# Fitting a minibinder to a HicB-like antitoxin domain

This site on the HicB-like antitoxin domain-containing protein posed a mixed chemical problem. A strand edge offered backbone hydrogen bonds, hydrophobic side chains lay beside it, and carboxylates studded the neighbouring helix and loops. A binder had to cover the greasy surface while accommodating those charges.

Target sequence: MKITAVVKKGEKQYVALCPELDVVSQGYTVKEAVANLKEACELYLEDEDAEIPAATAVIKTLEIPFNYVKTACAVGA

Starting minibinder, 88 residues: SLNSAEAYNEYVRILIKEPFDGGKKPKLMRFNFGKDDKPKLAALIRIAKLYGYEVIVVYPDGKKETIKSADEVDFSKNPKIYAKLKKQ

Co-folded model of the target and the binder:
Amino acid sequence: MKITAVVKKGEKQYVALCPELDVVSQGYTVKEAVANLKEACELYLEDEDAEIPAATAVIKTLEIPFNYVKTACAVGA
Amino acid sequence: SLNSAEAYNEYVRILIKEPFDGGKKPKLMRFNFGKDDKPKLAALIRIAKLYGYEVIVVYPDGKKETIKSADEVDFSKNPKIYAKLKKQ
């Protein structure tokens, strides 16, 4: 079974999400967060009530406008 | 000492309300707790109850236990700590 890991840096640890299963983990490194996520997903799937999605997640990266000046100090050089 | 409001905000912000999934409740969360994190585990157990989670400890020998108190965890046995969303 293939699953997706999406990783984001939290304040002190990385947070990893499996969007197919709605399982989350943390770790002080990306590798640790992903390894912990795999173990957590395996534990979740042992549950007889686990809902198994048929489709894998689709990952997209989007570029959007962000006006840094609006959200930060507008006083430049 | 442990500040319950701070522990609550940390777990809610990082794992439940961070924008990974628009504040969607995860079905299972794995926490990276060691023996020095016992106060955070106690806070987790209180918060988990409020949000419909049960806290589960898994040991390397495969034993799994649902816990109601941080004192139930044997940190000398390398426990792995999870919060599992209960079915409604």
């Amino acid at each position: 079974m293939k699953i997706t890991a999406v990783v984001k840096k939290g304040e002190k640890q990385y947070v990893a999400l499996c969007p197919e299963l709605d399982v989350v983990s943390q770790g002080y490194t990306v590798k640790e967060a992903v390894a912990n996520l795999k173990e957590a997903c395996e534990l979740y799937l042992e549950d007889e009530d686990a809902e198994i999605p048929a489709a894998t997640a689709v990952i997209k990266t989007l570029e959007i406008p962000f006006n840094y000046v609006k959200t930060a100090c507008a006083v430049g050089a | 000492s442990l500040n319950s409001a701070e522990a609550y905000n940390e777990y809610v912000r990082i794992l439940i309300k961070e924008p990974f999934d628009g504040g969607k409740k995860p079905k299972l969360m794995r926490f990276n707790f060691g023996k020095d994190d016992k106060p955070k585990l106690a806070a987790l157990i209180r918060i988990a109850k409020l949000y419909g989670y049960e806290v589960i400890v898994v040991y390397p020998d495969g034993k799994k236990e649902t816990i109601k108190s941080a004192d139930e965890v044997d940190f000398s046995k390398n426990p792995k700590i999870y919060a599992k969303l209960k079915k409604q």

All structures and effects on binding described here were computed rather than measured. Each design was made from the template, meaning the best design so far, and its edits were carried forward only where stated.

## The first helix and the sheet

The first design changed the binder's glutamate 18 to alanine and lysine 87 to arginine, which left the predicted interaction about the same. Helix position 18 lost its salt bridge to the target's Lys8, while Arg87, in the terminal loop, gained one to the target's Asp49. The effects may have cancelled, or both may have been small.

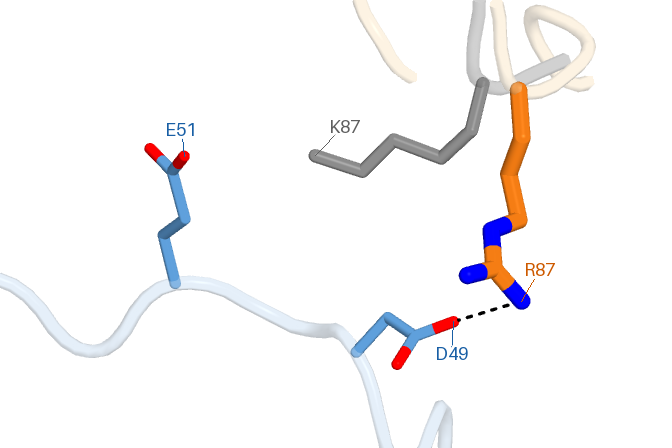
Lysine 87 to arginine near Asp49 and Glu51, with the old side chain gray, the new one orange and target residues blue. Dashes in these pictures mark polar contacts in a single prediction; the text counts only contacts that most of the models share.

With phenylalanine 20 to proline and asparagine 32 to tyrosine, the complex was predicted to form less readily. In the template's loops, Phe20 had covered the target's Lys8, Val15 and Leu17, and Asn32 had hydrogen-bonded to its Gln13 and Gln26. No reliable pose emerged to show which edit mattered.

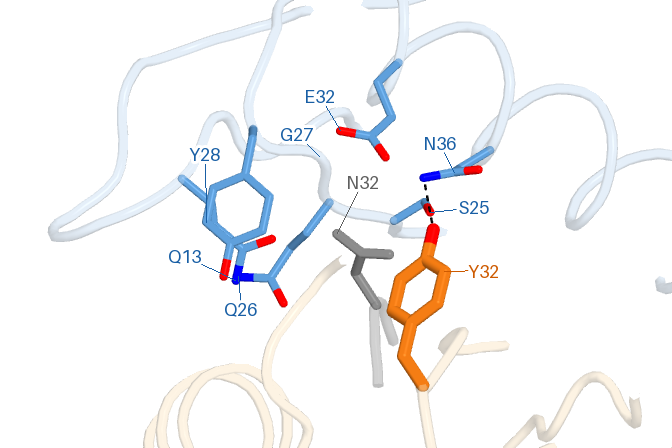
Asparagine 32 to tyrosine near the target's Gln13, Gln26 and Tyr28.

Predicted affinity decreased with lysine 80 to asparagine and lysine 84 to asparagine. These fourth-strand lysines had paired with the target's Glu39 and Asp47. The variant's placement was uncertain, but short, neutral amides could not have replaced those salt bridges.

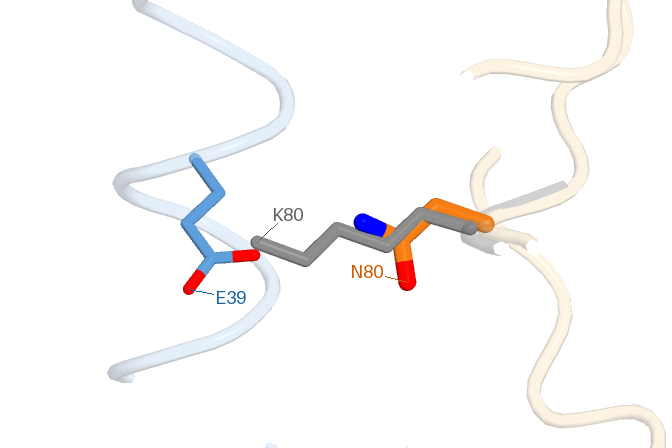
Lysine 80 to asparagine beside the target's Glu39.

Under glutamate 10 to methionine and phenylalanine 20 to tryptophan, modelled binding was worse. The helix edit removed a like charge near the target's Glu11, while the loop edit enlarged the ring that had rested on its Val15 and Leu17. Tryptophan may have been too bulky, though without a dependable pose neither edit could be blamed.

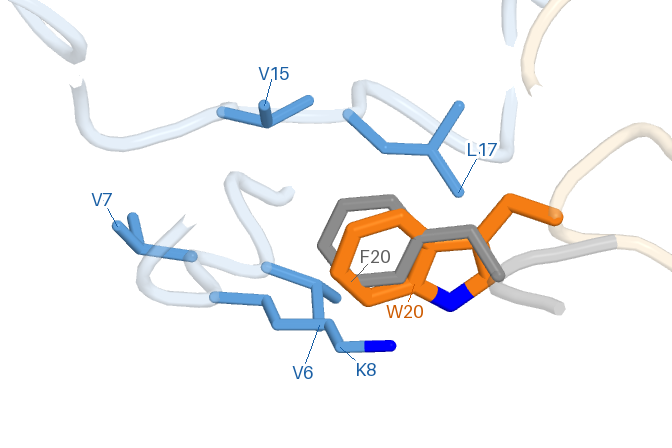
Phenylalanine 20 to tryptophan near the target's Lys8, Val15 and Leu17.

Computed binding strength for leucine 28 to asparagine with lysine 84 to methionine seemed lower than the template's. Leu28, on the binder's first strand, had nestled among the target's Val23, Ala40, Leu43 and Tyr44. A polar amide probably suited that pocket poorly, but the bridge to the target's Asp47 was also removed, and the complex was not modelled convincingly.

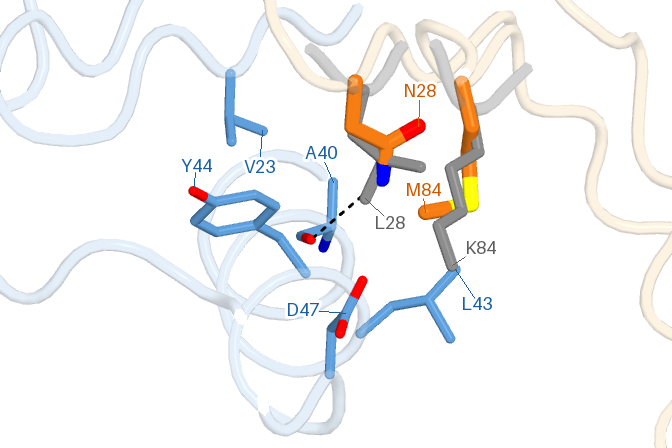
Leucine 28 to asparagine and lysine 84 to methionine near the target's Val23, Leu43, Tyr44 and Asp47.

## The helix end and the following loop

After aspartate 21 to isoleucine, the binder was predicted to hold the target far more tightly than the template did. The aspartate had made no lasting contact, whereas isoleucine reached from the loop onto the target's Leu17. Covering that hydrophobic side chain probably helped, as may removing a negative charge near the target's Asp22. This design became the template.

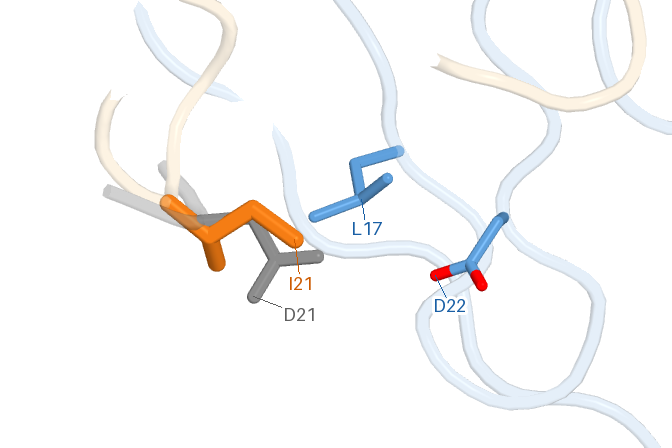
Aspartate 21 to isoleucine beside the target's Leu17 and Asp22.

The thing to know about lysine 27 to tryptophan is that it greatly weakened the predicted interaction. This loop lysine had paired its backbone with the target's Asp22, leaned on its Tyr44 and formed a salt bridge to its Glu51. The variant had no trustworthy pose, but the position seemed to suit a slender, positive side chain better than a broad, neutral ring.

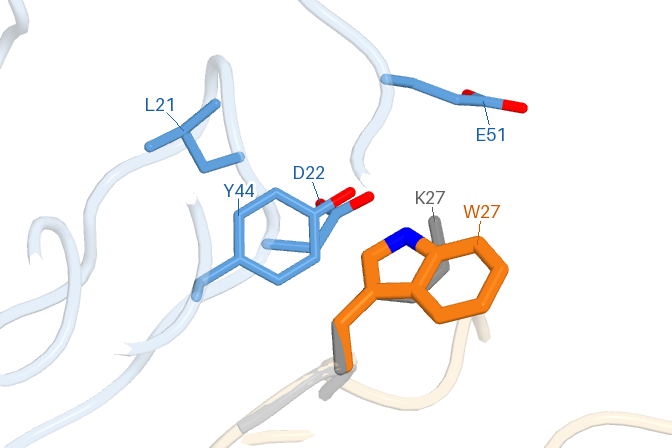
Lysine 27 to tryptophan among the target's Asp22, Tyr44 and Glu51.

With glutamate 18 to aspartate and proline 19 to methionine, the complex was expected to form far more readily. Neither helix position had made steady contact in the template. Now Asp18 hydrogen-bonded to the backbone of the target's Glu11 and Lys12, despite the nearby like charge, and Met19 lay across its Val15, Val24, Ser25 and Gln26.

The binder's Tyr11 and Ile14 also met the target's loop, while Phe20 left the target's Lys8 and Leu17, and Asn32 released its Gln13. Removing proline may have let the helix settle differently, though the edits were not tested separately. Both were carried into the template.

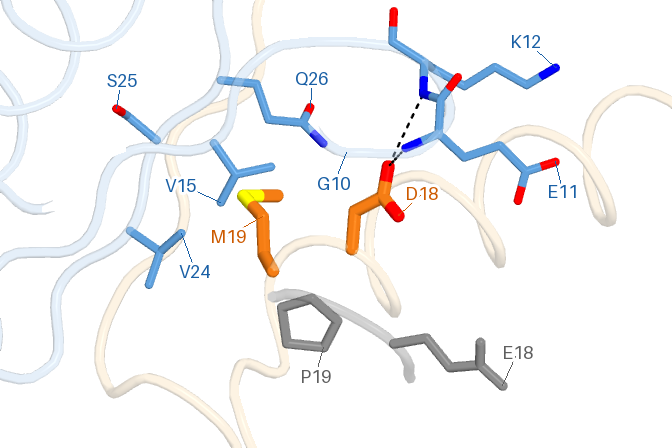
Glutamate 18 to aspartate and proline 19 to methionine near the target's Glu11, Lys12, Val15 and Val24, with the old binder laid onto the new pose.

## The paired strands

Predicted affinity fell steeply with arginine 30 to leucine and asparagine 32 to tyrosine. Arg30 had paired its backbone with the target's Val24 and Gln26 and made polar links to its Asn36 and Glu39. Asn32 had by now bonded to the target's Glu32 and Asn36. Disrupting this network was a plausible cause, although the new arrangement remained unresolved.

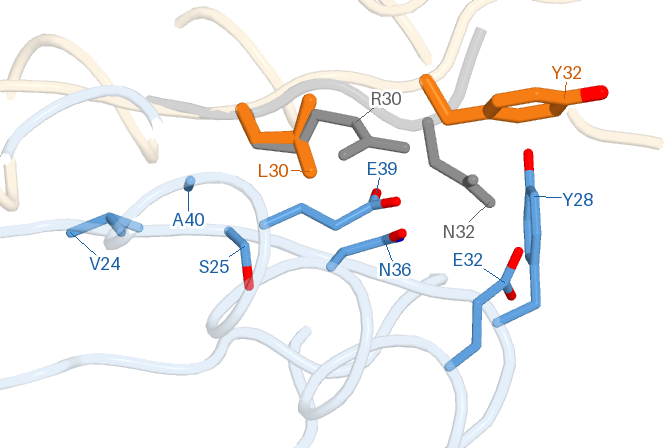
Arginine 30 to leucine and asparagine 32 to tyrosine near the target's Glu32, Asn36 and Glu39.

Under phenylalanine 31 to leucine, modelled binding was essentially unaffected. Either side chain only grazed the target's Gln26, suggesting that this strand position contributed little directly. Asn32 gained hydrogen bonds while the binder's helix shed some contacts, and the template kept phenylalanine.

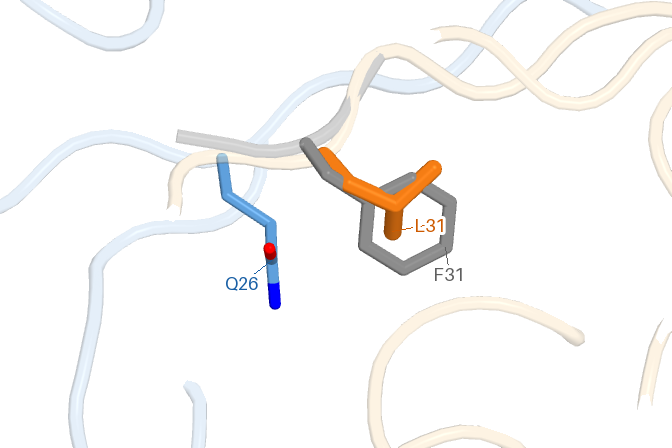
Phenylalanine 31 to leucine beside the target's Gln26.

## The helix face and neighbouring strands

Computed binding strength for tyrosine 11 to leucine with aspartate 18 to lysine seemed far below the template's. Neither new residue held a contact, and the binder's Ile14 and Leu15 also let go of the target's loop. Lysine might have looked a natural partner for the target's Glu11, but it could not accept backbone hydrogen bonds as aspartate could. Losing tyrosine's packing on the target's Lys12 may have mattered too.

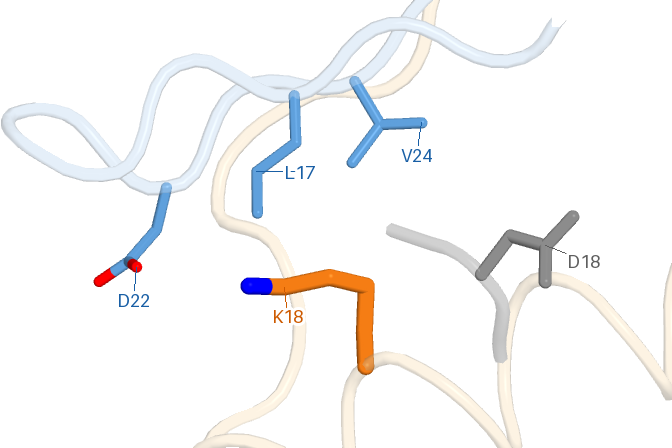
Aspartate 18 to lysine with the target's Leu17, Asp22 and Val24, the old binder laid onto the new pose.

After methionine 19 to leucine and arginine 30 to proline, the predicted grip was far looser than the template's. No credible pose was found. Proline lacks both a backbone amide hydrogen and a charge, so it probably spoiled the strand pairing as well as the bridge to the target's Glu39. Leucine's share was unclear.

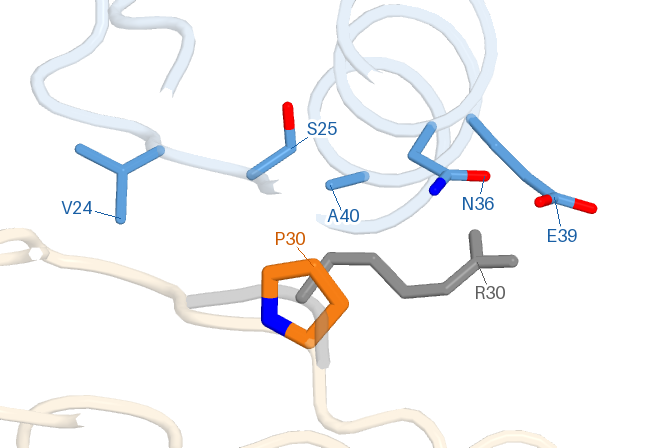
Arginine 30 to proline near the target's Val24, Asn36 and Glu39.

Changing leucine 15 to tyrosine and lysine 80 to arginine weakened the modelled interaction. Tyr15 still touched the target's Lys12 and Gln26 but lacked the backbone hydrogen bond to the latter. Arg80 kept the bridge to the target's Glu39 without the packing. Asp18 also lost its bond to the target's Lys12, hinting that the helix had shifted.

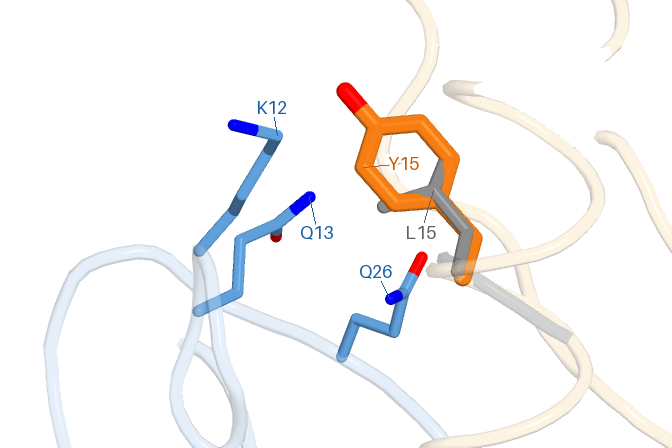
Leucine 15 to tyrosine near the target's Lys12, Gln13 and Gln26.

With isoleucine 14 to valine and proline 26 to valine, the complex was predicted to form far less readily. The shorter Val14 reached the target's Glu11 but no longer its Lys12, while Val26 preserved contact with its Val24. The binder's Leu15, Asp18 and Met19 all lost contacts too. Either a smaller helix side chain or a floppier loop could have unsettled the fit.

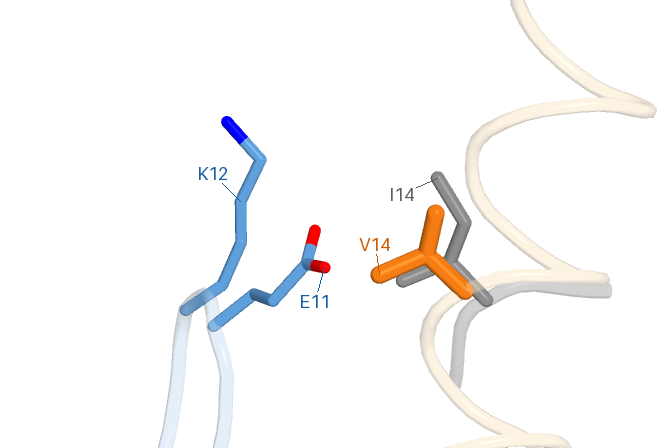
Isoleucine 14 to valine beside the target's Glu11 and Lys12.

Expected affinity decreased with asparagine 32 to leucine. This loop position traded hydrogen bonds to the target's Glu32 and Asn36 for packing against its Gln26, Gly27 and Tyr28, and the binder's Asp18 and Met19 lost some contact. The added hydrophobic surface apparently did not repay those losses.

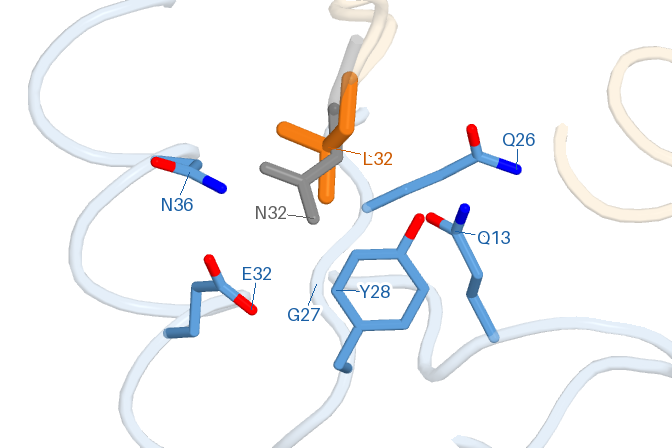
Asparagine 32 to leucine among the target's Gln26, Tyr28, Glu32 and Asn36.

Under tyrosine 11 to glutamate and methionine 19 to isoleucine, predicted binding was worse. The new glutamate formed a salt bridge with the target's Lys12, but packing on that lysine from binder positions 11, 14 and 15 disappeared. Branched Ile19 missed the target's Val15 and Ser25, suggesting that methionine's reach had been useful.

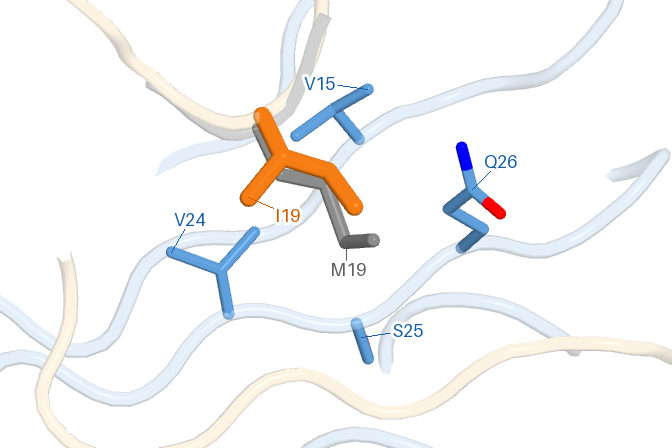
Methionine 19 to isoleucine near the target's Val15, Val24, Ser25 and Gln26.

Modelled binding strength for aspartate 18 to glutamate with arginine 30 to leucine seemed far lower than the template's. The longer Glu18 bonded to the backbone of the target's Glu11 but not its Lys12. Leu30 kept the backbone pairing with the target's Val24 and touched its Ala40, yet lost the polar links to its Gln26, Asn36 and Glu39. Both edits may have contributed.

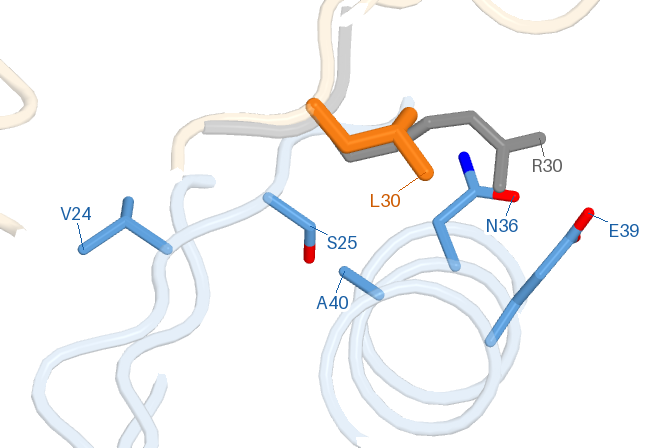
Arginine 30 to leucine near the target's Val24, Asn36, Glu39 and Ala40.

After isoleucine 14 to lysine and methionine 19 to lysine, the binder was expected to hold on more loosely than the template. Lys14 formed a salt bridge to the target's Glu11, and Lys19 hydrogen-bonded to its Gln26. However, position 14 lost its packing, and position 19 left the target's Val15 and Ser25. The new polar contacts apparently could not replace a snug helix face.

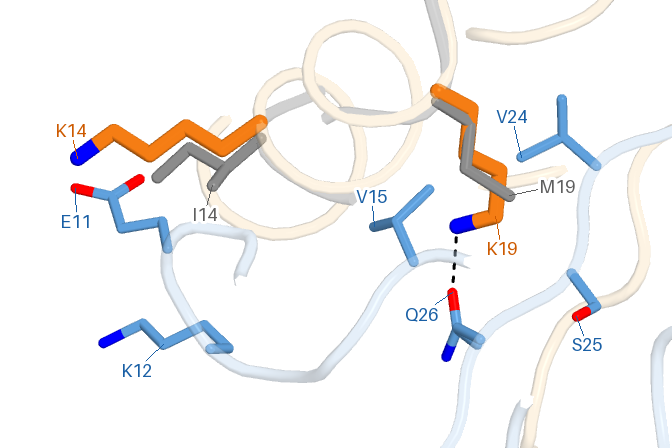
Isoleucine 14 to lysine and methionine 19 to lysine near the target's Glu11, Lys12, Val15 and Gln26.

## The whole interface

The best design carried aspartate 21 to isoleucine, glutamate 18 to aspartate and proline 19 to methionine. It was predicted to bind far better than the start, with a confidently modelled interface.

Final sequence: SLNSAEAYNEYVRILIKDMFIGGKKPKLMRFNFGKDDKPKLAALIRIAKLYGYEVIVVYPDGKKETIKSADEVDFSKNPKIYAKLKKQ

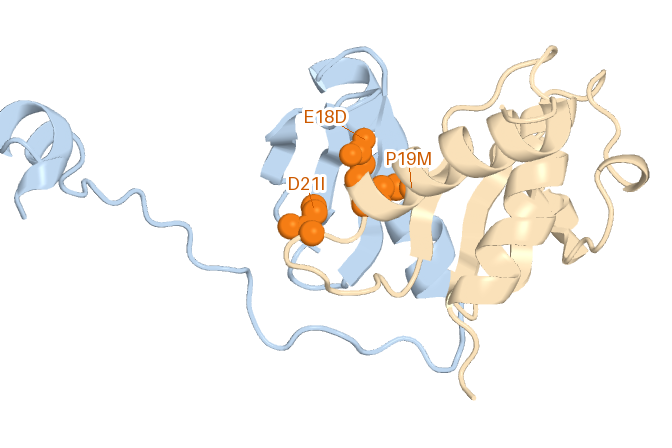
The final complex, with the target pale blue, the binder pale orange and side chains that differ from the start as orange spheres.

The predictions favored a binder strand paired with the target's Val24 and Gln26, with hydrophobic Leu28 in the adjacent pocket and Arg30 and Asn32 making polar links to the target's helix. Around this core, the binder's Lys27, Lys80 and Lys84 supplied positive partners for the target's carboxylates, and nonpolar Ile21 covered its Leu17. On the binder's helix, they favored close packing from Tyr11, Ile14 and Leu15, a short hydrogen-bond acceptor at 18 and a long, flexible, nonpolar side chain at 19.

Single edits argued against tryptophan at binder position 27 and leucine at 32. Paired edits argued, less specifically, against proline in the pairing strand, a polar residue at 28, removing the charges at 30, 80 and 84, and trading the helix's packing for new salt bridges.